# Side-chain replacements in a minibinder against Staphylococcus aureus tRNA-specific adenosine deaminase

A lone lysine stands out on a mostly helical patch of Staphylococcus aureus tRNA-specific adenosine deaminase, the only basic side chain among polar, acidic and hydrophobic neighbours. An 89-residue minibinder is modelled against this patch. All structures and outcomes here come from computed predictions of the interface, and none reflects a measured affinity.

Target sequence: MTNDIYFMTLAIEEAKKAAQLGEVPIGAIITKDDEVIARAHNLRETLQQPTAHAEHIAIERAAKVLGSWRLEGCTLYVTLEPCVMCAGTIVMSRIPRVVYGADDPKGGCSGSLMNLLQQSNFNHRAIVDKGVLKEACSTLLTTFFKNLRANKKSTN

Starting binder: YWMILLMSLMWWWLWWLWLSIKIDKIVIKILKKIKKTNNKNKKKIKKLIKKLEKELKKQKKELKKLSSSLSSLSSISWSSSWWWIIIKP

Predicted complex (target, then binder):
């Protein structure tokens, strides 16, 4: 949908902030009633925290804004397919809808390696829409990793 | 040496500007295509395009300034062939 593209553009803005910090460029936006209630980007290296993923930080911020661990009526927009940790956090927070840009074939648990968001045995399932601004999200990641590899060669 | 450190920071900033410009161009292209199809969020999309175009113009100016400064400080001249080395697969 057109709203989805608008909100994914905001997630890409967050991802660019992560890239500026030398972080893997992943950004996340959470909306409720078509309003942004939280935004975040990857800070794993900056904070030295394995949980400091864009999605996880955004979920924590949204919970603070709403005063509830239940993020009912919310949509999560994220530039990269959620991993095992963030997919679990999405399920635990009851987020009804997840929109992501790029697939993560190596670590994605929202459609690539497995799909934790739509498991029939869990007590919660999310609607998953993928591929929104996929080219921009993918290019950001591939360009970042190309530069990271180039920097490692020059320091050898 | 502080000059070597300064040039390294300038190269990092140059790379980030180039990346940001590249991504903004992709996003603007997609947004213009969607705006053309008379979307419900046309007003929000128009605002976002304007914001991104303003940022893009500012970043292109800064890129030009920074590349000129780096060229004047370096015994190795900065050129478009350095861009191809960095961005090649």
């Amino acid at each position: 949908m057109t709203n989805d593209i608008y909100f994914m553009t905001l997630a890409i803005e967050e991802a660019k902030k992560a890239a500026q910090l030398g972080e893997v460029p992943i950004g996340a936006i959470i909306t409720k009633d078509d309003e942004v209630i939280a935004r975040a980007h990857n800070l794993r290296e900056t904070l030295q925290q394995p949980t400091a993923h864009a999605e996880h930080i955004a979920i924590e911020r949204a919970a603070k804004v709403l005063g509830s661990w239940r993020l009912e009526g919310c949509t999560l927009y994220v530039t990269l397919e959620p991993c095992v940790m963030c997919a679990g956090t999405i399920v635990m927070s009851r987020i009804p809808r997840v929109v992501y840009g790029a697939d993560d074939p190596k670590g994605g648990c929202s459609g690539s390696l497995m799909n934790l968001l739509q498991q029939s045995n869990f007590n919660h399932r999310a609607i998953v829409d993928k591929g929104v601004l996929k080219e921009a999200c993918s290019t950001l990641l591939t360009t970042f990793f190309k530069n990271l590899r180039a920097n490692k060669k020059s320091t050898n | 040496y502080w000059m070597i450190l300064l040039m390294s920071l300038m190269w990092w900033w140059l790379w980030w500007l180039w990346l940001s410009i590249k991504i903004d161009k992709i996003v603007i292209k997609i947004l213009k295509k969607i705006k053309k199809t008379n979307n419900k969020n046309k007003k929000k999309i128009k605002k976002l395009i304007k914001k991104l175009e303003k940022e893009l113009k500012k970043q292109k100016k800064e890129l030009k300034k920074l590349s000129s400064s780096l060229s004047s400080l370096s015994s190795i001249s900065w050129s478009s062939s350095w861009w191809w080395i960095i961005i090649k697969p």

The binder's first helix runs along the site, with its S20 and D24 meeting that lysine, target K16. A loop and the second helix reach the target's N-terminal helix. Each mutant is made from, and compared with, the working design, meaning the best design so far.

## The central lysine and its flanks

The first mutant is Y1H+D24N. Binder Y1 has no stable target contact, while D24 forms a salt bridge with target K16. Predicted binding is about the same, and the working design stands. N24 hydrogen-bonds to the lysine, suggesting that a neutral amide can stand in for the acid here.

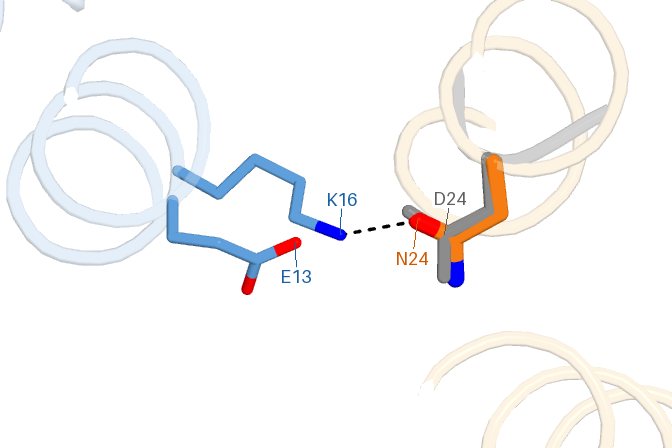
D24N beside target E13 and K16, with the old side chain in gray, the new one in orange and target residues in blue. These views use one predicted model apiece and draw its polar contacts as dashes; the text follows the consensus of the predictions, so the two can differ.

In W15E+K44I, binder W15 initially rests against target F144 and N147, and K44 makes no lasting contact. The pair is predicted to leave binding essentially unchanged and is not kept. E15 hydrogen-bonds to target N151, and binder S8 and K22 also gain hydrogen bonds, which may offset the lost aromatic packing.

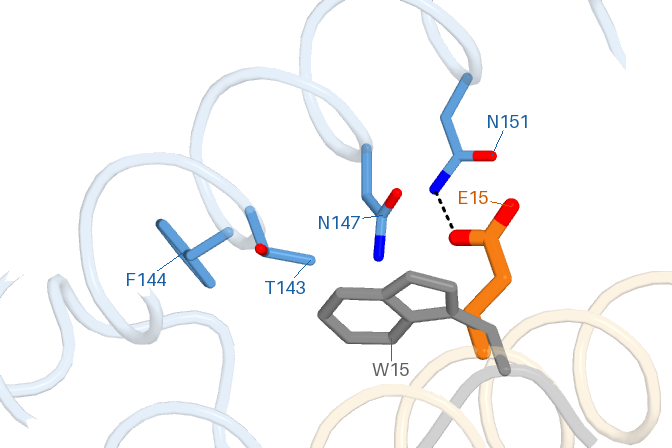
W15E with target T143, F144, N147 and N151.

I26N replaces a first-helix isoleucine that lies against target E135, A136 and T139. It is predicted to diminish binding. N26 only grazes target A136, and contacts rearrange farther along the helix. A polar amide probably covers this surface less well than a branched hydrocarbon, and costs more to remove from water.

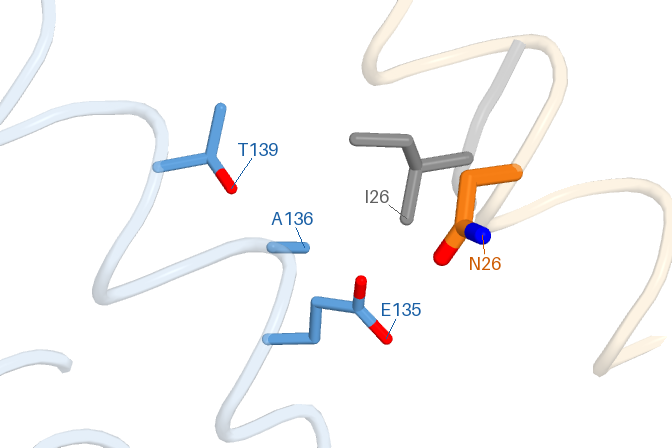
I26N with target E135, A136 and T139.

S20D+N39Y alters a serine hydrogen-bonded to target K16 and a loop residue with no regular target partner. Binding is predicted to diminish. D20 gains a salt bridge to the lysine, but binder W16 loses its hydrogen bond to that residue's backbone, and binder W12 and W13 lose packing. The new charge pair may not repay those losses, although the effect of N39Y cannot be separated.

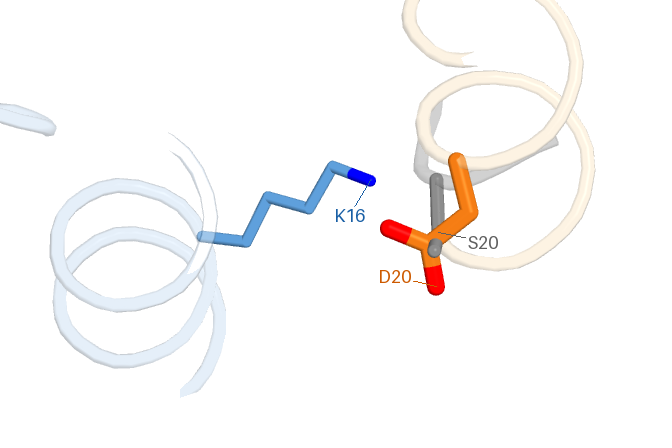
S20D beside target K16.

## The tryptophan-rich stretch of the first helix

W13S+P89K removes a tryptophan that touches target Q20 and changes the binder's terminal proline, which lacks a stable contact. Together they are predicted to boost binding, and this mutant becomes the working design. Neither new residue engages the target consistently, so the contacts do not explain the gain or assign it to either replacement.

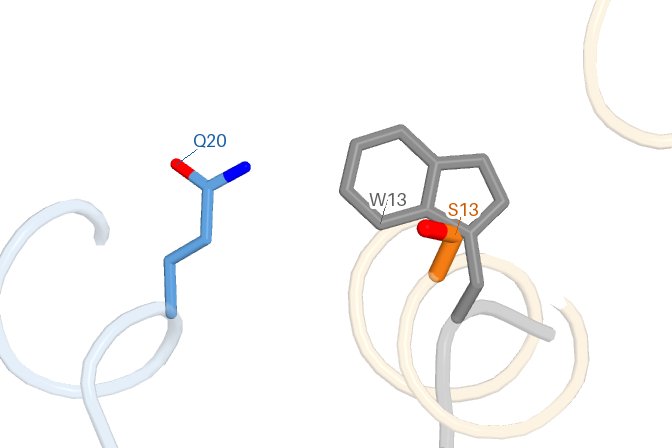
W13S beside target Q20.

W12S removes the neighbouring tryptophan, which lies against target Q20 and G22 and hydrogen-bonds to the Q20 backbone. The prediction is diminished binding. S12 makes no lasting contact, probably because serine is too short to supply the indole's surface or reach its hydrogen-bond partner.

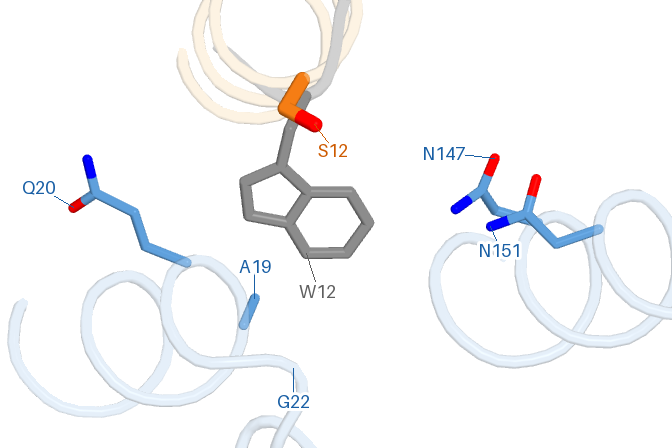
W12S with target A19, Q20, G22, N147 and N151.

W15Q+L19S+E55M changes both helices. Binder W15 contacts target F144 and N147, L19 contacts target L140 and T143, and E55 sits near the like-charged target E13. This combination is predicted to diminish binding greatly. The binder shifts: Q15 only brushes target K146 and N147, S19 hydrogen-bonds to target T143 but leaves L140, and M55 has no stable partner. Since position 15 has already tolerated glutamate, lost leucine packing is a plausible cause, though it is not isolated.

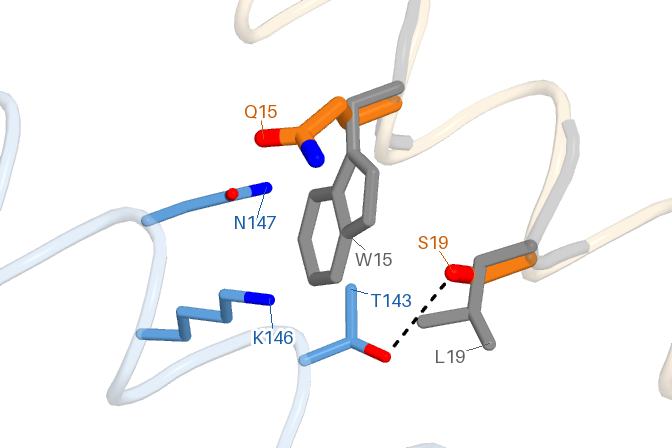
W15Q+L19S with target T143, K146 and N147, the old binder superposed on the new pose.

## Along the target's N- and C-terminal helices

K22L replaces a binder lysine that leans on target T139. Little changes in predicted binding, and the lysine stays. L22 touches the same threonine, suggesting that the hydrocarbon part of lysine already does this job.

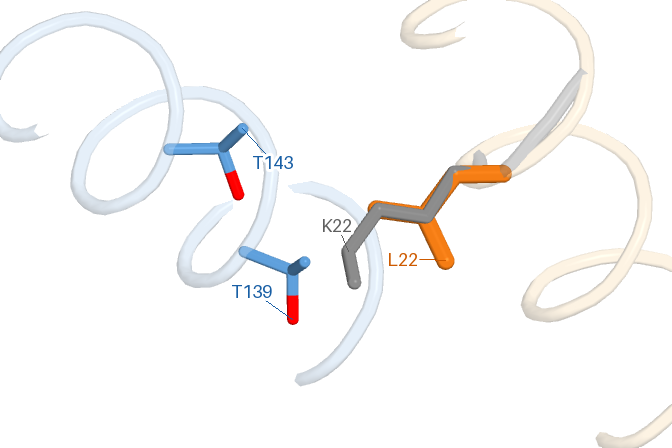
K22L with target T139 and T143.

On the binder's second helix, L48Y changes a residue in contact with target Y6. The replacement is predicted to diminish binding. Y48 reaches both Y6 and T9 of the target, but while some contacts form elsewhere, binder S20, I26 and N41 each lose one. The larger ring may nudge the helices out of their preferred fit.

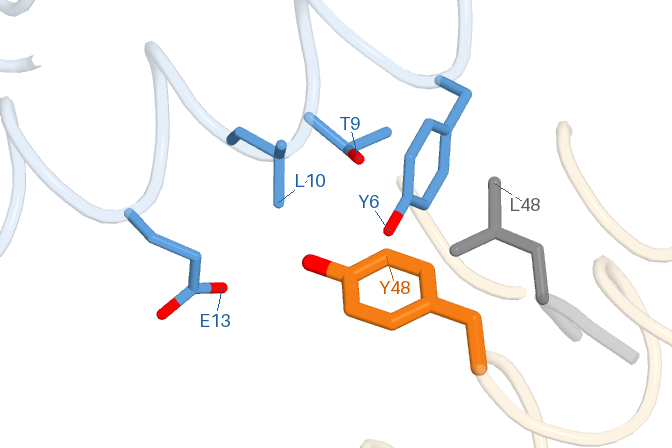
L48Y with target Y6, T9, L10 and E13.

W15F+W16S exchanges two tryptophans. W15 meets target F144 and N147, while W16 covers target A19 and Q20 and hydrogen-bonds to the backbone of target K16. Predicted binding holds steady, and the mutant is not adopted. F15 retains target N147, while S16 makes only glancing contact. New interactions from binder K22 and S81 may compensate.

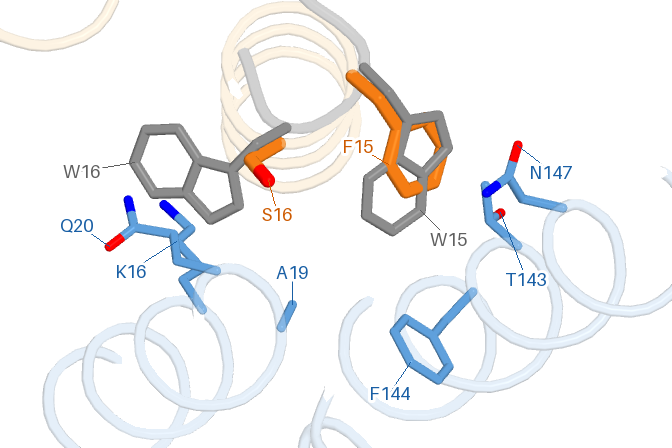
W15F+W16S with target K16, A19, Q20, T143, F144 and N147.

## The charged centre

D24N+L63K changes the aspartate that pairs with target K16 near target E13, along with a second-helix leucine that has no steady contact. A large drop in binding is predicted. N24 again hydrogen-bonds to the lysine, and K63 finds no target partner. Because D24N is tolerated in the first mutant, L63K may be disturbing the binder's own packing, or the salt bridge may matter more in this background.

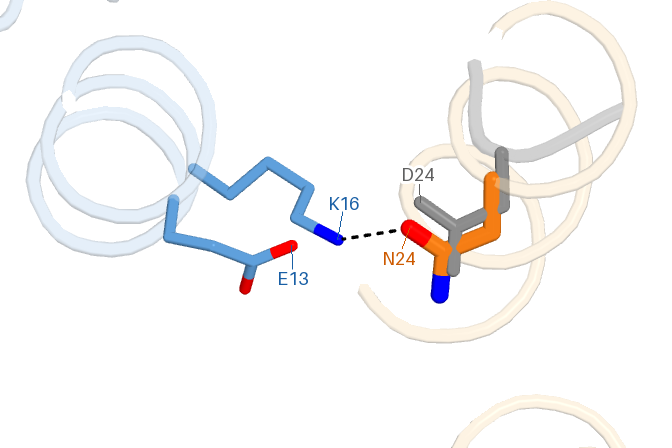
D24N with target E13 and K16.

W12Q+D24R alters the same salt-bridging aspartate and the tryptophan lying against target Q20 and G22. The pair is predicted to diminish binding sharply, and the binder can no longer be placed reliably. Arginine could repel target K16 while glutamine gives up aromatic surface, but their shares of the loss are unknown.

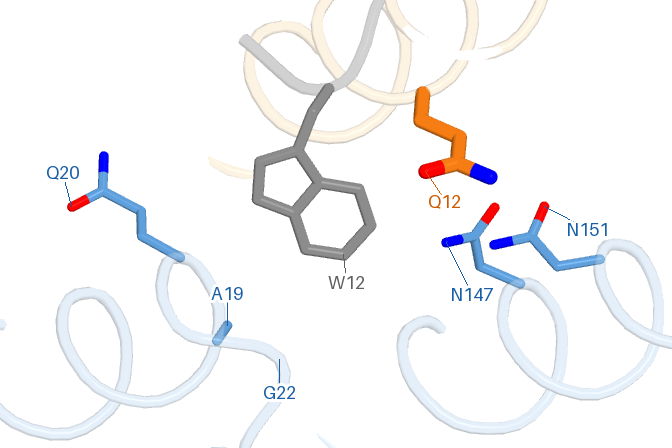
W12Q with target A19, Q20, G22, N147 and N151.

## Packing across both binder helices

I30T changes a first-helix residue that touches target L133. It is predicted to boost binding slightly and joins the working design. T30 touches the same leucine, so the contacts offer no clear explanation. A smaller, more polar side chain that keeps the branched shape may suit this spot.

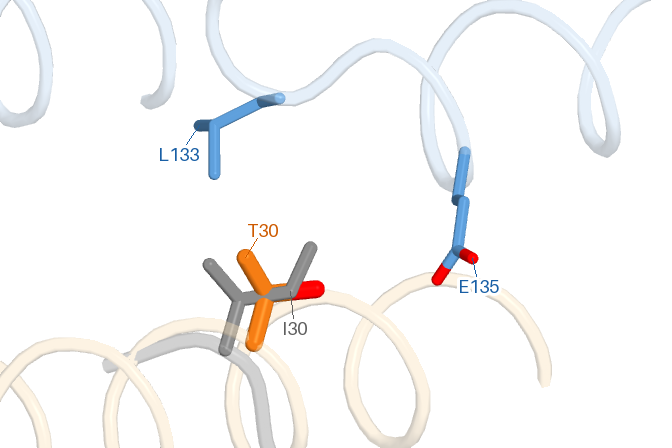
I30T with target L133 and E135.

In W15F+K44P+I45L, binder W15 starts against target F144 and N147, with a hydrogen bond to the latter. Binder K44 rests on target T2, which I45 only skims. The mutant is predicted neither to boost nor to diminish binding appreciably, and is set aside. F15 keeps target N147, P44 grazes target T2, and L45 grazes target T2 and I5. Proline usually disrupts helices, but may be tolerated this near the start of one.

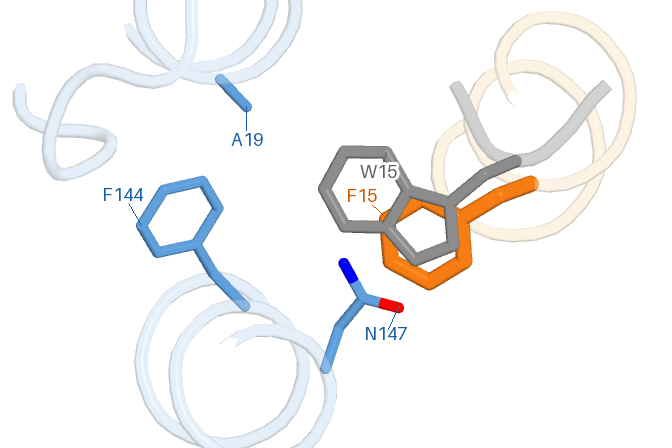
W15F with target A19, F144 and N147.

W12S+W15F+W16T replaces three hydrogen-bonding tryptophans: W12 at target Q20 and G22, W15 at target F144 and N147, and W16 at target K16 and Q20. Computed binding stays level, leaving the working design in place. S12 has no stable contact, while F15 touches target N147 and T16 touches target Q20. Since W12S alone is unfavourable in an earlier background, the other two replacements may be offsetting its cost.

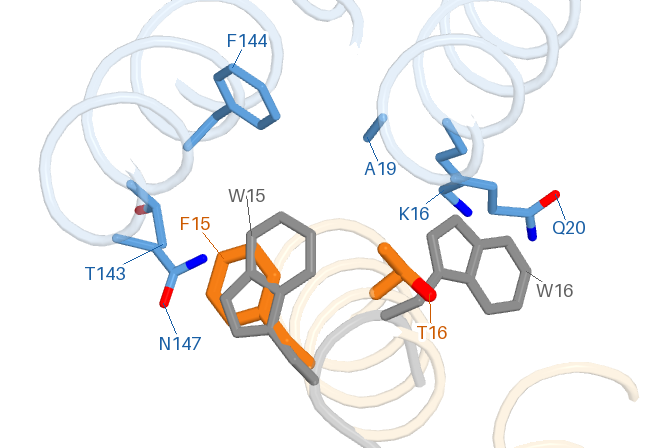
W15F+W16T with target K16, A19, Q20, T143, F144 and N147.

W12N+I23Y+I26W changes the tryptophan at target Q20 and G22 together with two isoleucines. I23 sits against target K16, T139 and L140, and I26 against target E135, A136 and T139. Binding is predicted to diminish severely, with no dependable model of the complex. The two aromatic rings may be too bulky for the middle of the interface, and losing W12 could add to the damage.

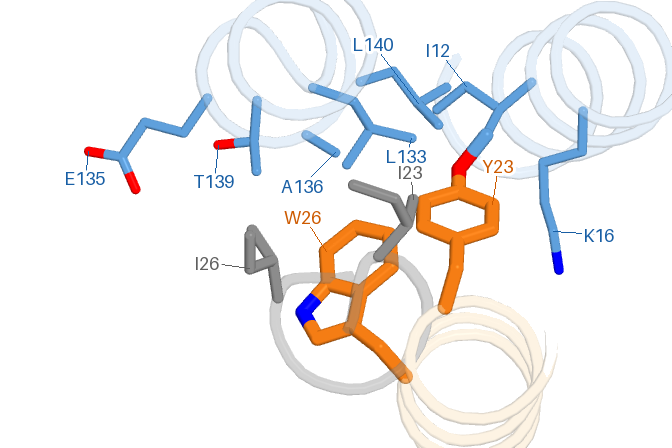
I23Y+I26W with target I12, K16, L133, E135, A136, T139 and L140.

W15F+W16T+L48M replaces the tryptophan at target F144 and N147, the tryptophan at target K16 and Q20, and the leucine at target Y6. A slight boost in binding is predicted, and all three are carried forward. F15 contacts target F144 and N147, T16 contacts target A19 and Q20, and M48 spans target I5 and Y6. Binder W12 also gains target F144 and a hydrogen bond to the backbone of target A19. Smaller neighbours may let this tryptophan settle in, and flexible methionine may fit where tyrosine does not, but no single replacement can be credited.

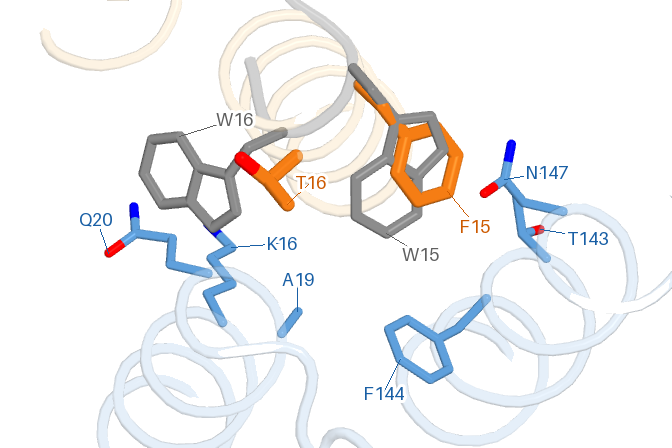
W15F+W16T among target K16, A19, Q20, T143, F144 and N147.

## The periphery of the interface

Q59N shortens a second-helix side chain that has no consistent target contact. Predicted binding is much the same, so the glutamine remains. N59 also stays clear of the target, which probably explains the indifference despite a few contact changes elsewhere.

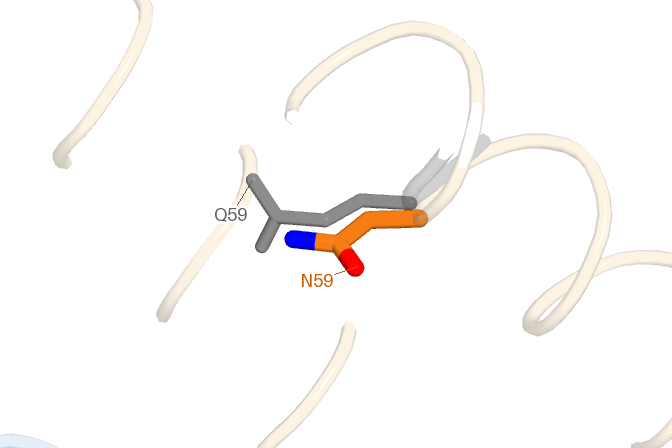
Q59N, with no target residue close enough to be drawn.

F15T+K22Q+N41H involves binder F15 at target F144 and N147, K22 at target T143, and the loop residue N41, which hydrogen-bonds to target T2. No appreciable change in binding is predicted, and the mutant is not retained. T15 still touches target N147, Q22 loses regular contact, and H41 preserves the hydrogen bond. Binder W11 and W12 gain packing around target N151, possibly balancing the losses.

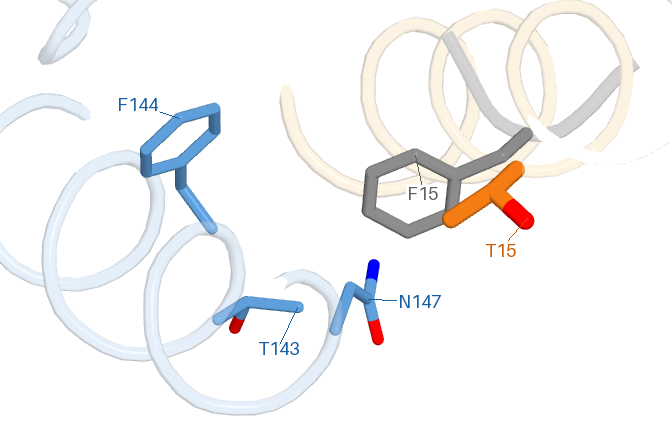
F15T with target T143, F144 and N147.

## The interface as a whole

The best design carries W13S+W15F+W16T+I30T+L48M+P89K, which together are predicted to boost binding greatly over the start. Its interface is modelled with confidence.

Final binder: YWMILLMSLMWWSLFTLWLSIKIDKIVIKTLKKIKKTNNKNKKKIKKMIKKLEKELKKQKKELKKLSSSLSSLSSISWSSSWWWIIIKK

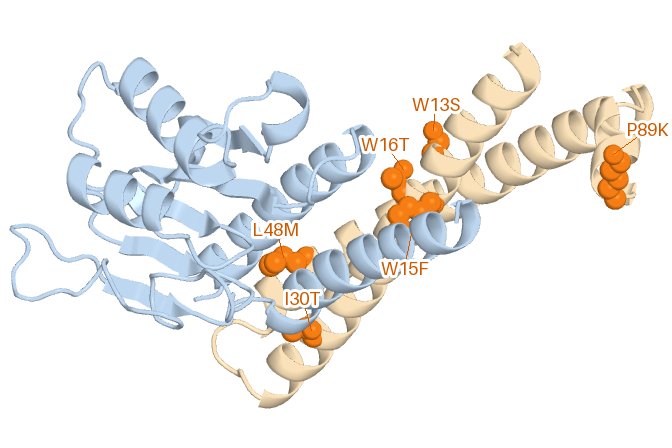
The whole final complex, with the target in pale blue, the binder in pale orange and side chains that differ from the start as orange spheres.

The predictions favor a helix with a stripe of medium-sized aliphatic side chains, binder L19, I23 and I26, against the target surface formed by E135, A136, T139, L140 and T143. Beside it, binder S20 and D24 offer target K16 a hydrogen bond and a salt bridge. At one end, tryptophan is preferred at binder position 12, where it reaches the backbone of target A19 and Q20 and lies against target G22 and F144. At the other, binder T30 meets target L133, a hydrogen-bonding residue at 41 meets target T2, and a flexible nonpolar residue at 48 covers target I5 and Y6. Binder positions 13, 15 and 16 do not need tryptophan, and 15 and 22 accept varied chemistry.

The predictions disfavor asparagine at binder position 26, tyrosine at 48 and serine at 12 on its own. Combined replacements also argue, less directly, against a small polar residue at 19, an added acid at 20, bulky rings at 23 and 26, and positive charge at 24 or 63.